Interviewer: The target is a PqqD family protein from Methylomarinovum: MNRQQRYHIPDYVLFQQLENETVLLNLEDGYYYGLDDLGTRIWQMLKQGDSLGECLEWILENYEVSPEQAEKDLEALIRHMTEKGLIEPAGS

The starting binder is a nanobody, numbered sequentially along its chain: QVQLVESGGALVQPGGSLRLSCAASGFDIFFTAMRWYRQAPGKEREWVAGMSGISGRTSYEDSVKGRFTISRDDARNTVYLQMNSLKPEDTAVYYCNVKIGREYWGQGTQVTVSS

Predicted structure:
């Protein structure tokens, strides 16, 4: 994983943050995306410009998980968000 | 329009097995926690099993641990509940549940365990 990679949220993705969840609406596909507590925190960090490395450090500080599993889960989350058009790599 | 549709409920003998399905539409199940509940006649609806969104971590009510397994198929946008070693006390209507802003429930599927 490129730990220095950052992301931005495309203009066509609407969002509403509630206590421990985030609801996204992708206007291009018409789908809702409900993020749980982990997904919400990572999405907030990406939206404010945090790198993947900073996201990984937060996961390791806040969950009882091995570094290998945390990286795997973060990579899966990022891949799915990118595939669904919810985030785009910054600096491209 | 978020929708959940359960299926797979049936009449089975004690010790039997069933797999319930919950087809989701209007949202992507990968990102959010999905839950199974059940309601037996004359009882309150009770939580049975849950799966967290991204990591897929599972949890179970004590009486079903080791017998029930929650799983999902992201490509089909569907959650499953595999029920093994069924007992008469597992008889209930089983409901799928998600929260996206508000709670959504399916109509339920009847499971009856009887000799």

Where do they meet?

Designer: Binder CDR1 lies along the target strand bearing Y32, Y33 and G34, held by backbone hydrogen bonds, and reaches the helix bearing L77 and H80. CDR2 meets target D36, L38 and L77, while CDR3 meets target E21, V23 and G34. These structures, and every verdict on whether an edit helps binding, are computed rather than measured.

Interviewer: Binder F31 touches target Y33, L35, L77, H80 and M81, and its backbone bonds to D36. Would F31→V change predicted binding?

Designer: Yes, it strengthens it, and this variant becomes the parent, the design that further edits build on. Valine keeps only Y33 and L35, while binder D28 trades its salt bridge with target K84 for a hydrogen bond to H80. A compact nonpolar side chain may let the loop settle better between strand and helix.

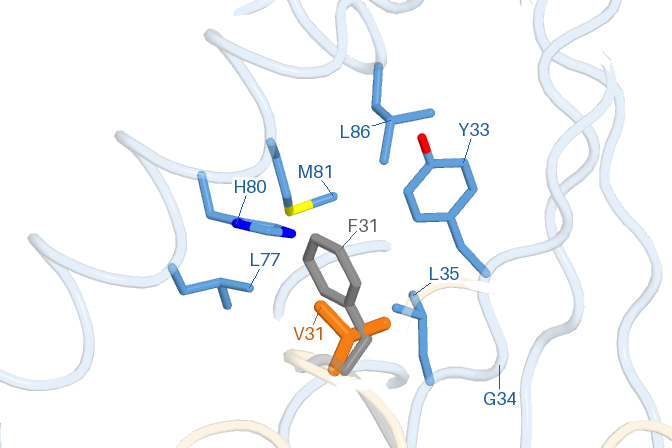
F31→V near target Y33, L35, L77 and H80, with the old side chain gray, the new one orange and target residues blue. The close-ups each come from a single predicted structure, whose polar contacts are dashed; some don't hold up in repeat predictions, and the text doesn't count them.

Interviewer: Binder G26 pairs its backbone with target Y32. Is G26→R a predicted improvement?

Designer: Yes, and it is kept. The pairing persists, binder V2 now touches target Y32, and binder K99 forms a salt bridge with target E21. Arginine adds no steady contact itself, so replacing flexible glycine may help by steadying the loop.

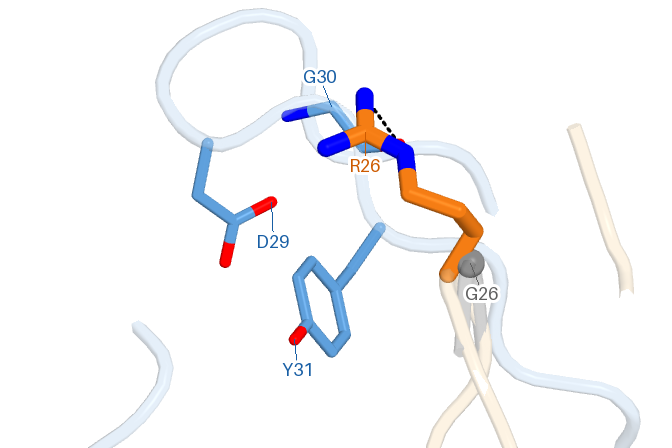
G26→R beside target D29, G30 and Y31.

Interviewer: Binder A33 has no steady contact, S55 grazes target L38, and I100 rests against target V23 and G34. Can A33→I + S55→Y + I100→V out-bind the parent?

Designer: No, it is predicted to fall short. I33 meets target D36, Y55 reaches L38, Y63 and D73, and V100 touches V23 and Y32. Backbone bonds to target D36 disappear, perhaps because isoleucine crowds that aspartate, though no edit is isolated.

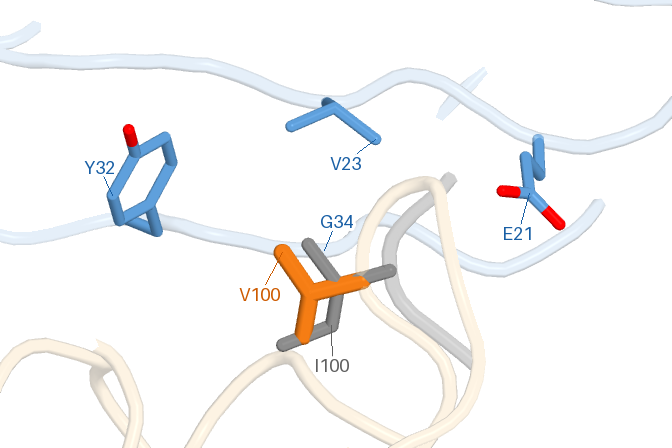
I100→V near target V23, Y32 and G34.

Interviewer: Binder F27 lies against target Y32, with S55 and I100 placed as before. Would F27→W + S55→L + I100→L bind any differently?

Designer: Yes, more strongly by prediction, so all three carry forward. W27 and L100 both contact target Y32, L55 meets L38 and D73, and binder R26 bonds to the backbone of target D29. Better nonpolar cover of Y32 and L38 plausibly outweighs the lost backbone bonds to target D36 and E21.

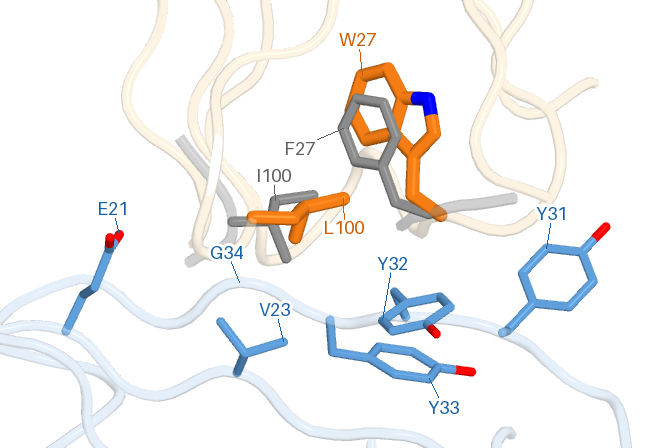
I100→L and F27→W around target V23, Y31 and Y32.

Interviewer: Binder D28 pairs with the backbone of target Y32, touches Y33 and hydrogen-bonds to H80. A33 only brushes target G34, and K99 brushes E21. Is D28→T + A33→Q + K99→H an improvement?

Designer: No, it's a large predicted step backward. The binder cannot be placed reliably, so there are no new contacts to interpret. Losing the aspartate is a reasonable suspect, but the other edits could contribute.

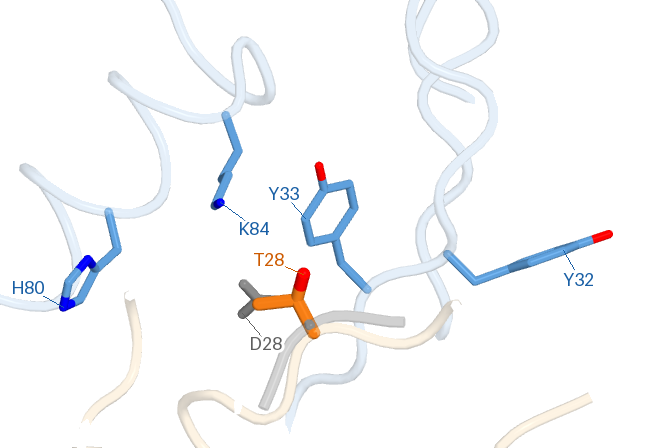
D28→T with target Y32, Y33, H80 and K84.

Interviewer: Binder R26 bonds to target D29 and Y32, V31 nestles against Y33 and L35, and A33 skims G34. Can R26→N + V31→Q + A33→S beat the parent?

Designer: No, its predicted binding falls far short. N26 hardly reaches target Y32, S33 just grazes D36, and binder L100 leaves Y32. Q31 touches target L77 and pairs with the D36 backbone. Likely costs are the broken strand pairing at 26 and a polar amide in a nonpolar spot.

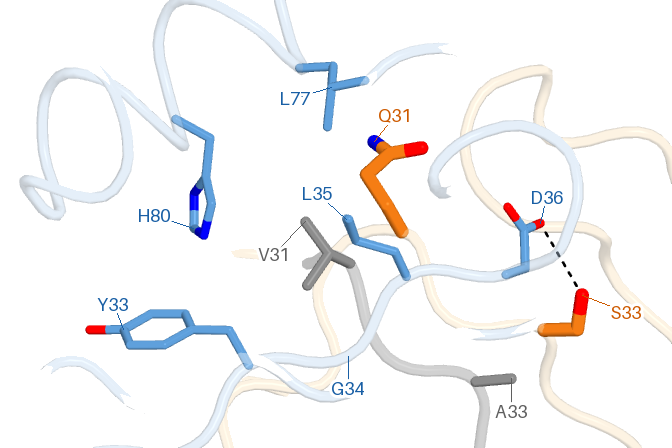
V31→Q and A33→S near target Y33, L35, D36 and L77.

Interviewer: Binder W27 covers target Y32, D28 bonds to Y32 and H80, and F30 leans on A76 and H80. Would W27→F + D28→E + F30→Y alter binding?

Designer: Yes, it is predicted to be much weaker. F27 keeps target Y32, E28 swaps H80 for a salt bridge with K84, and Y30 loses A76. Backbone bonds to target G34 and D36 appear, but binder V31 leaves Y33 and L100 leaves Y32. The longer acid may shift the loop, and the extra polar bonds do not appear to compensate.

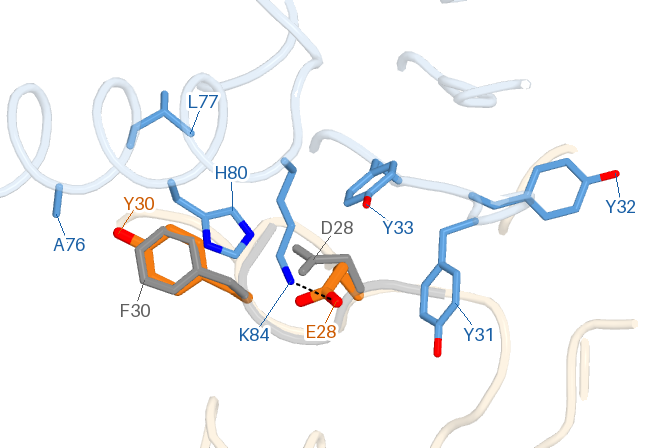
D28→E and F30→Y beside target Y33, A76, H80 and K84.

Interviewer: Binder A33, R57 and G101 make only glancing contact with target G34, E64 and V23, respectively. Is A33→P + R57→S + G101→L an improvement?

Designer: Yes, a predicted improvement, and the new parent. P33 rests on target D36, L101 covers V23, and S57 has no steady partner. Binder G53 regains its backbone bond to D36. Proline may stiffen CDR1 while leucine buries nonpolar surface, but their shares cannot be separated.

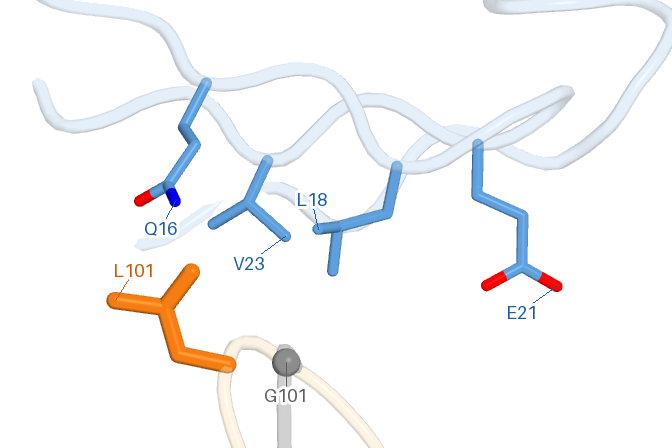
G101→L near target Q16, L18, E21 and V23.

Interviewer: Binder M34, G56 and K99 have no steady target contact in this parent. Can M34→I + G56→S + K99→M out-bind it?

Designer: No, it falls well short in the prediction. S56 hydrogen-bonds to target D73, M99 brushes E21, and I34 stays out of contact. Binder G53 loses target D36, and L100 moves from Y32 to E21 and G34. The edits may disturb how the loops are supported.

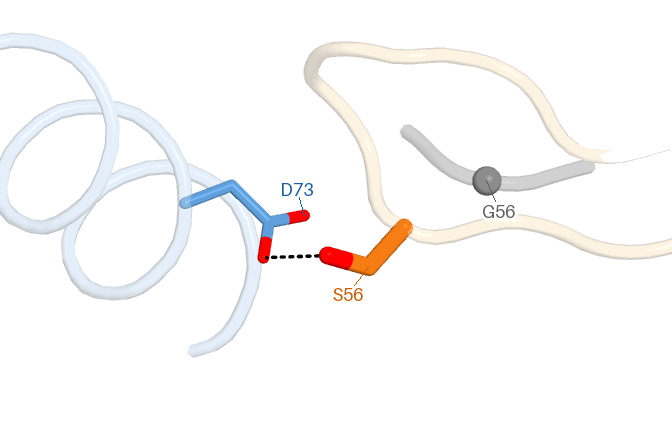
G56→S beside target D73.

Interviewer: Binder R26 engages target D29, Y31 and Y32, W27 sits on Y32, and G53 bonds to D36. Would R26→H + W27→Y + G53→Y make a difference?

Designer: Yes, modelled binding is far weaker. H26 retains only the backbone pairing with target Y32, Y27 merely skims Y31 and Y32, and Y53 exchanges D36 for A76 and L77. The added helix contact probably cannot repay a looser hold on the strand.

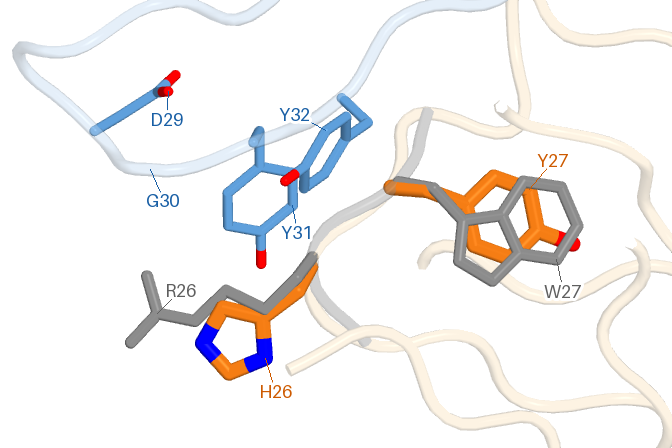
R26→H and W27→Y along target D29, G30, Y31 and Y32.

Interviewer: Binder W27 touches target Y32, V31 touches Y33 and L35, and T32 bonds to the G34 backbone. Is W27→F + V31→F + T32→N better than the parent?

Designer: No, it's a big step backward in predicted binding. F27 and N32 keep those contacts, and F31 adds target D36, L77, H80, M81 and L86, but binder L100 loses Y32. As in the earlier comparison of valine with phenylalanine, bulk at 31 may touch more while seating the binder less well.

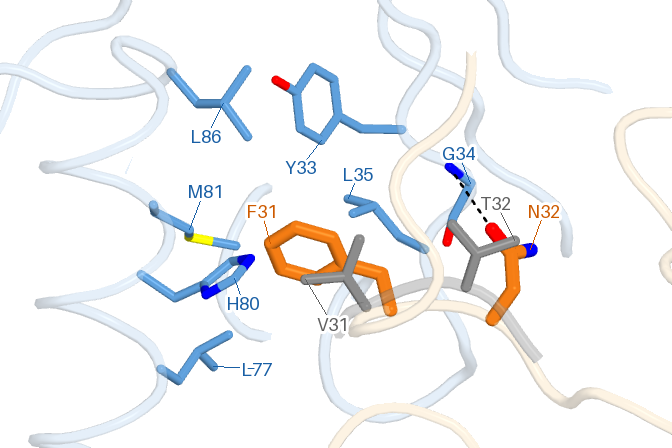
V31→F and T32→N among target Y33, G34, L35, L77 and H80.

Interviewer: Binder I29, in CDR1, has no lasting target contact. Can I29→T out-bind the parent?

Designer: No, it is expected to fall short. Threonine has no steady partner either, so the contacts don't explain the loss.

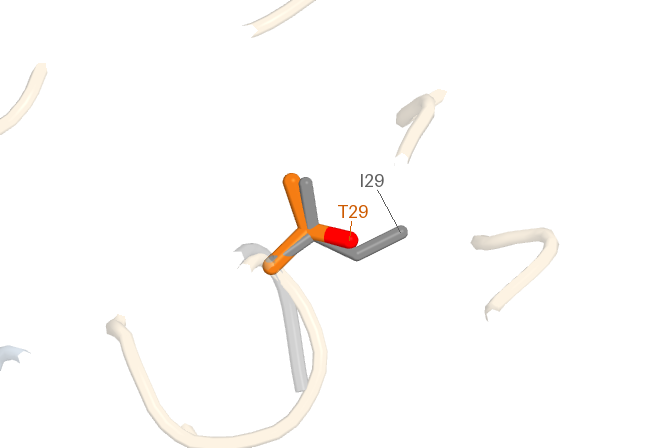
I29→T, with no target residue close enough to draw.

Interviewer: Binder R26 still engages target D29, Y31 and Y32, while I29 and K99 lack steady contacts. Would R26→Y + I29→T + K99→M bind differently?

Designer: Yes, more strongly by prediction, and it becomes the parent. Y26 gives up target D29, lies against G30 and Y31, and keeps the Y32 pairing. T29 and M99 remain unengaged. Since I29→T alone hurts, the aromatic ring is a plausible source of the gain, though M99 or the combination could matter.

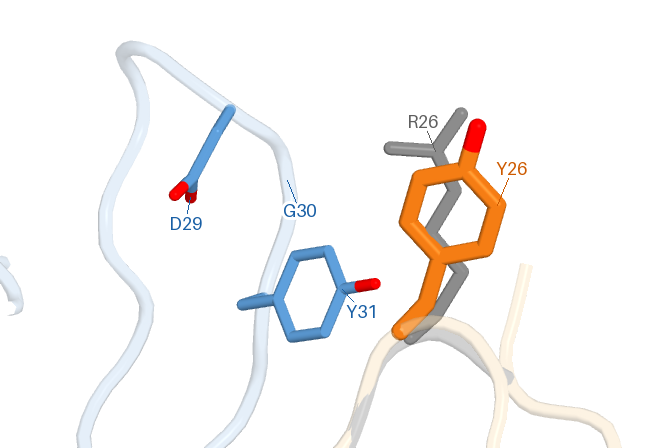
R26→Y beside target D29, G30 and Y31.

Interviewer: Binder D28 contacts target Y32, Y33 and H80, T32 holds G34, and L100 touches Y32. Is D28→S + T32→S + L100→S an improvement?

Designer: No, it's a large predicted setback. S28 keeps the strand contacts but loses target H80, S32 preserves G34, and S100 leaves Y32 to hydrogen-bond with E21. Serine is probably too short at 28 and too small and polar at 100.

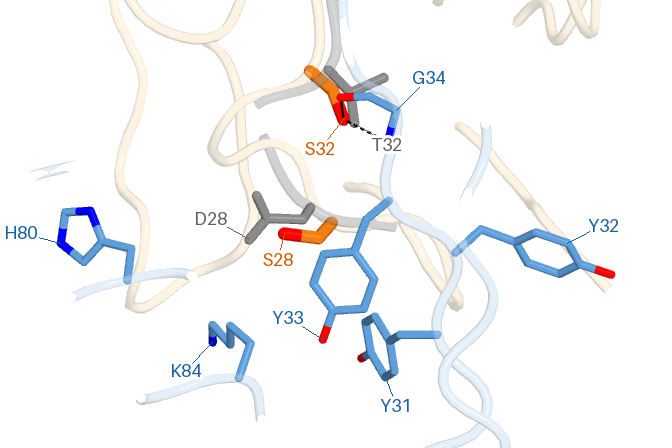
D28→S and T32→S near target Y32, Y33, G34 and H80.

Interviewer: Binder Y26 lies along target G30 to Y32, T32 bonds to G34, and G53 bonds to D36. Can Y26→W + T32→D + G53→S outdo the parent?

Designer: No, it is predicted to fall far short, with no trustworthy placement on the target. An acid at 32 might repel target D36, but there are no contacts to check that against.

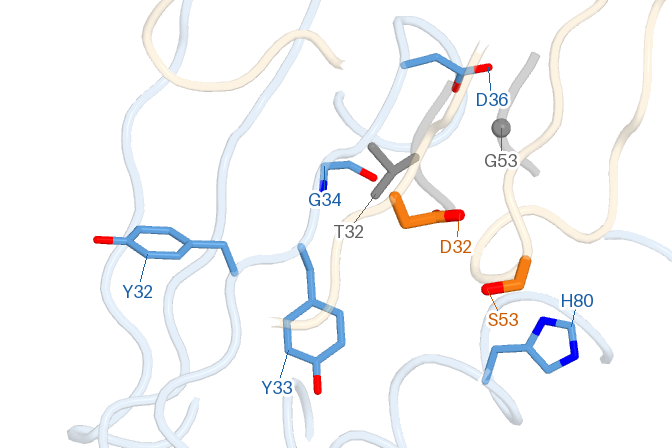
T32→D and G53→S with target Y33, G34 and D36.

Interviewer: With binder Y26 along that same stretch, would Y26→F change binding?

Designer: No, predicted binding is essentially the same, so the parent stays. F26 keeps target G30, Y31 and the Y32 pairing, although binder P33 loses D36. The hydroxyl appears dispensable.

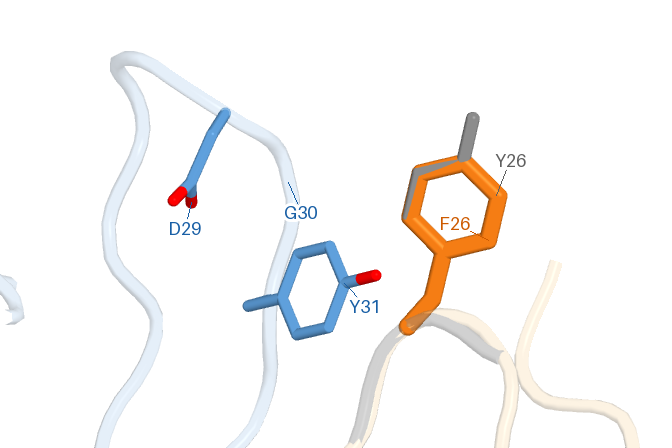
Y26→F beside target D29, G30 and Y31.

Interviewer: Which design is best overall?

Designer: The one that took up R26→Y + I29→T + K99→M: QVQLVESGGALVQPGGSLRLSCAASYWDTFVTPMRWYRQAPGKEREWVAGMSGILGSTSYEDSVKGRFTISRDDARNTVYLQMNSLKPEDTAVYYCNVMLLREYWGQGTQVTVSS

Relative to the start, it carries G26→Y + F27→W + I29→T + F31→V + A33→P + S55→L + R57→S + K99→M + I100→L + G101→L. Its predicted binding is far better, and its interface is modelled with confidence.

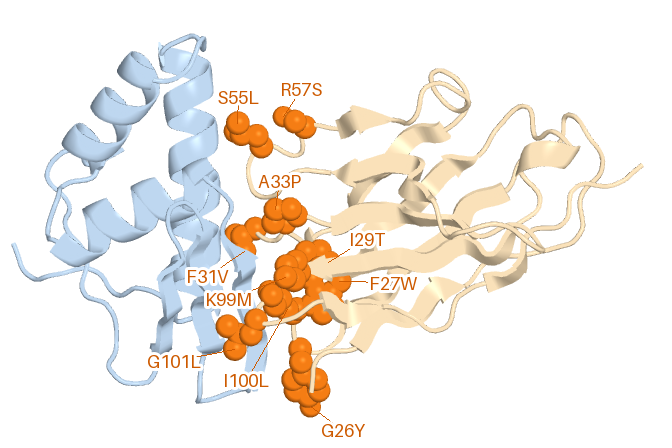
The final complex, with the target pale blue, the binder pale orange and side chains that differ from the start as orange spheres.

Interviewer: What does this target want from a binder?

Designer: The predictions favor a CDR1 that pairs with the backbone of target Y32 through binder positions 26 and 28, with binder V2, W27, L100 and L101 gathered around that tyrosine. Single edits support compact valine at 31, against target Y33 and L35, and tyrosine or phenylalanine equally at 26.

The rest is inferred from grouped edits and contacts. The predictions favor aspartate at 28 for target H80, phenylalanine at 30 for A76 and H80, threonine at 32 for G34, and proline at 33 with glycine at 53 beside D36. They also favor aliphatic side chains at 54 and 55 over target L38, and at 101 over V23.

They disfavor variants that put a bulky or polar residue at 31, replace the aspartate at 28, or pull L100 off target Y32, even when new hydrogen bonds or salt bridges come in exchange.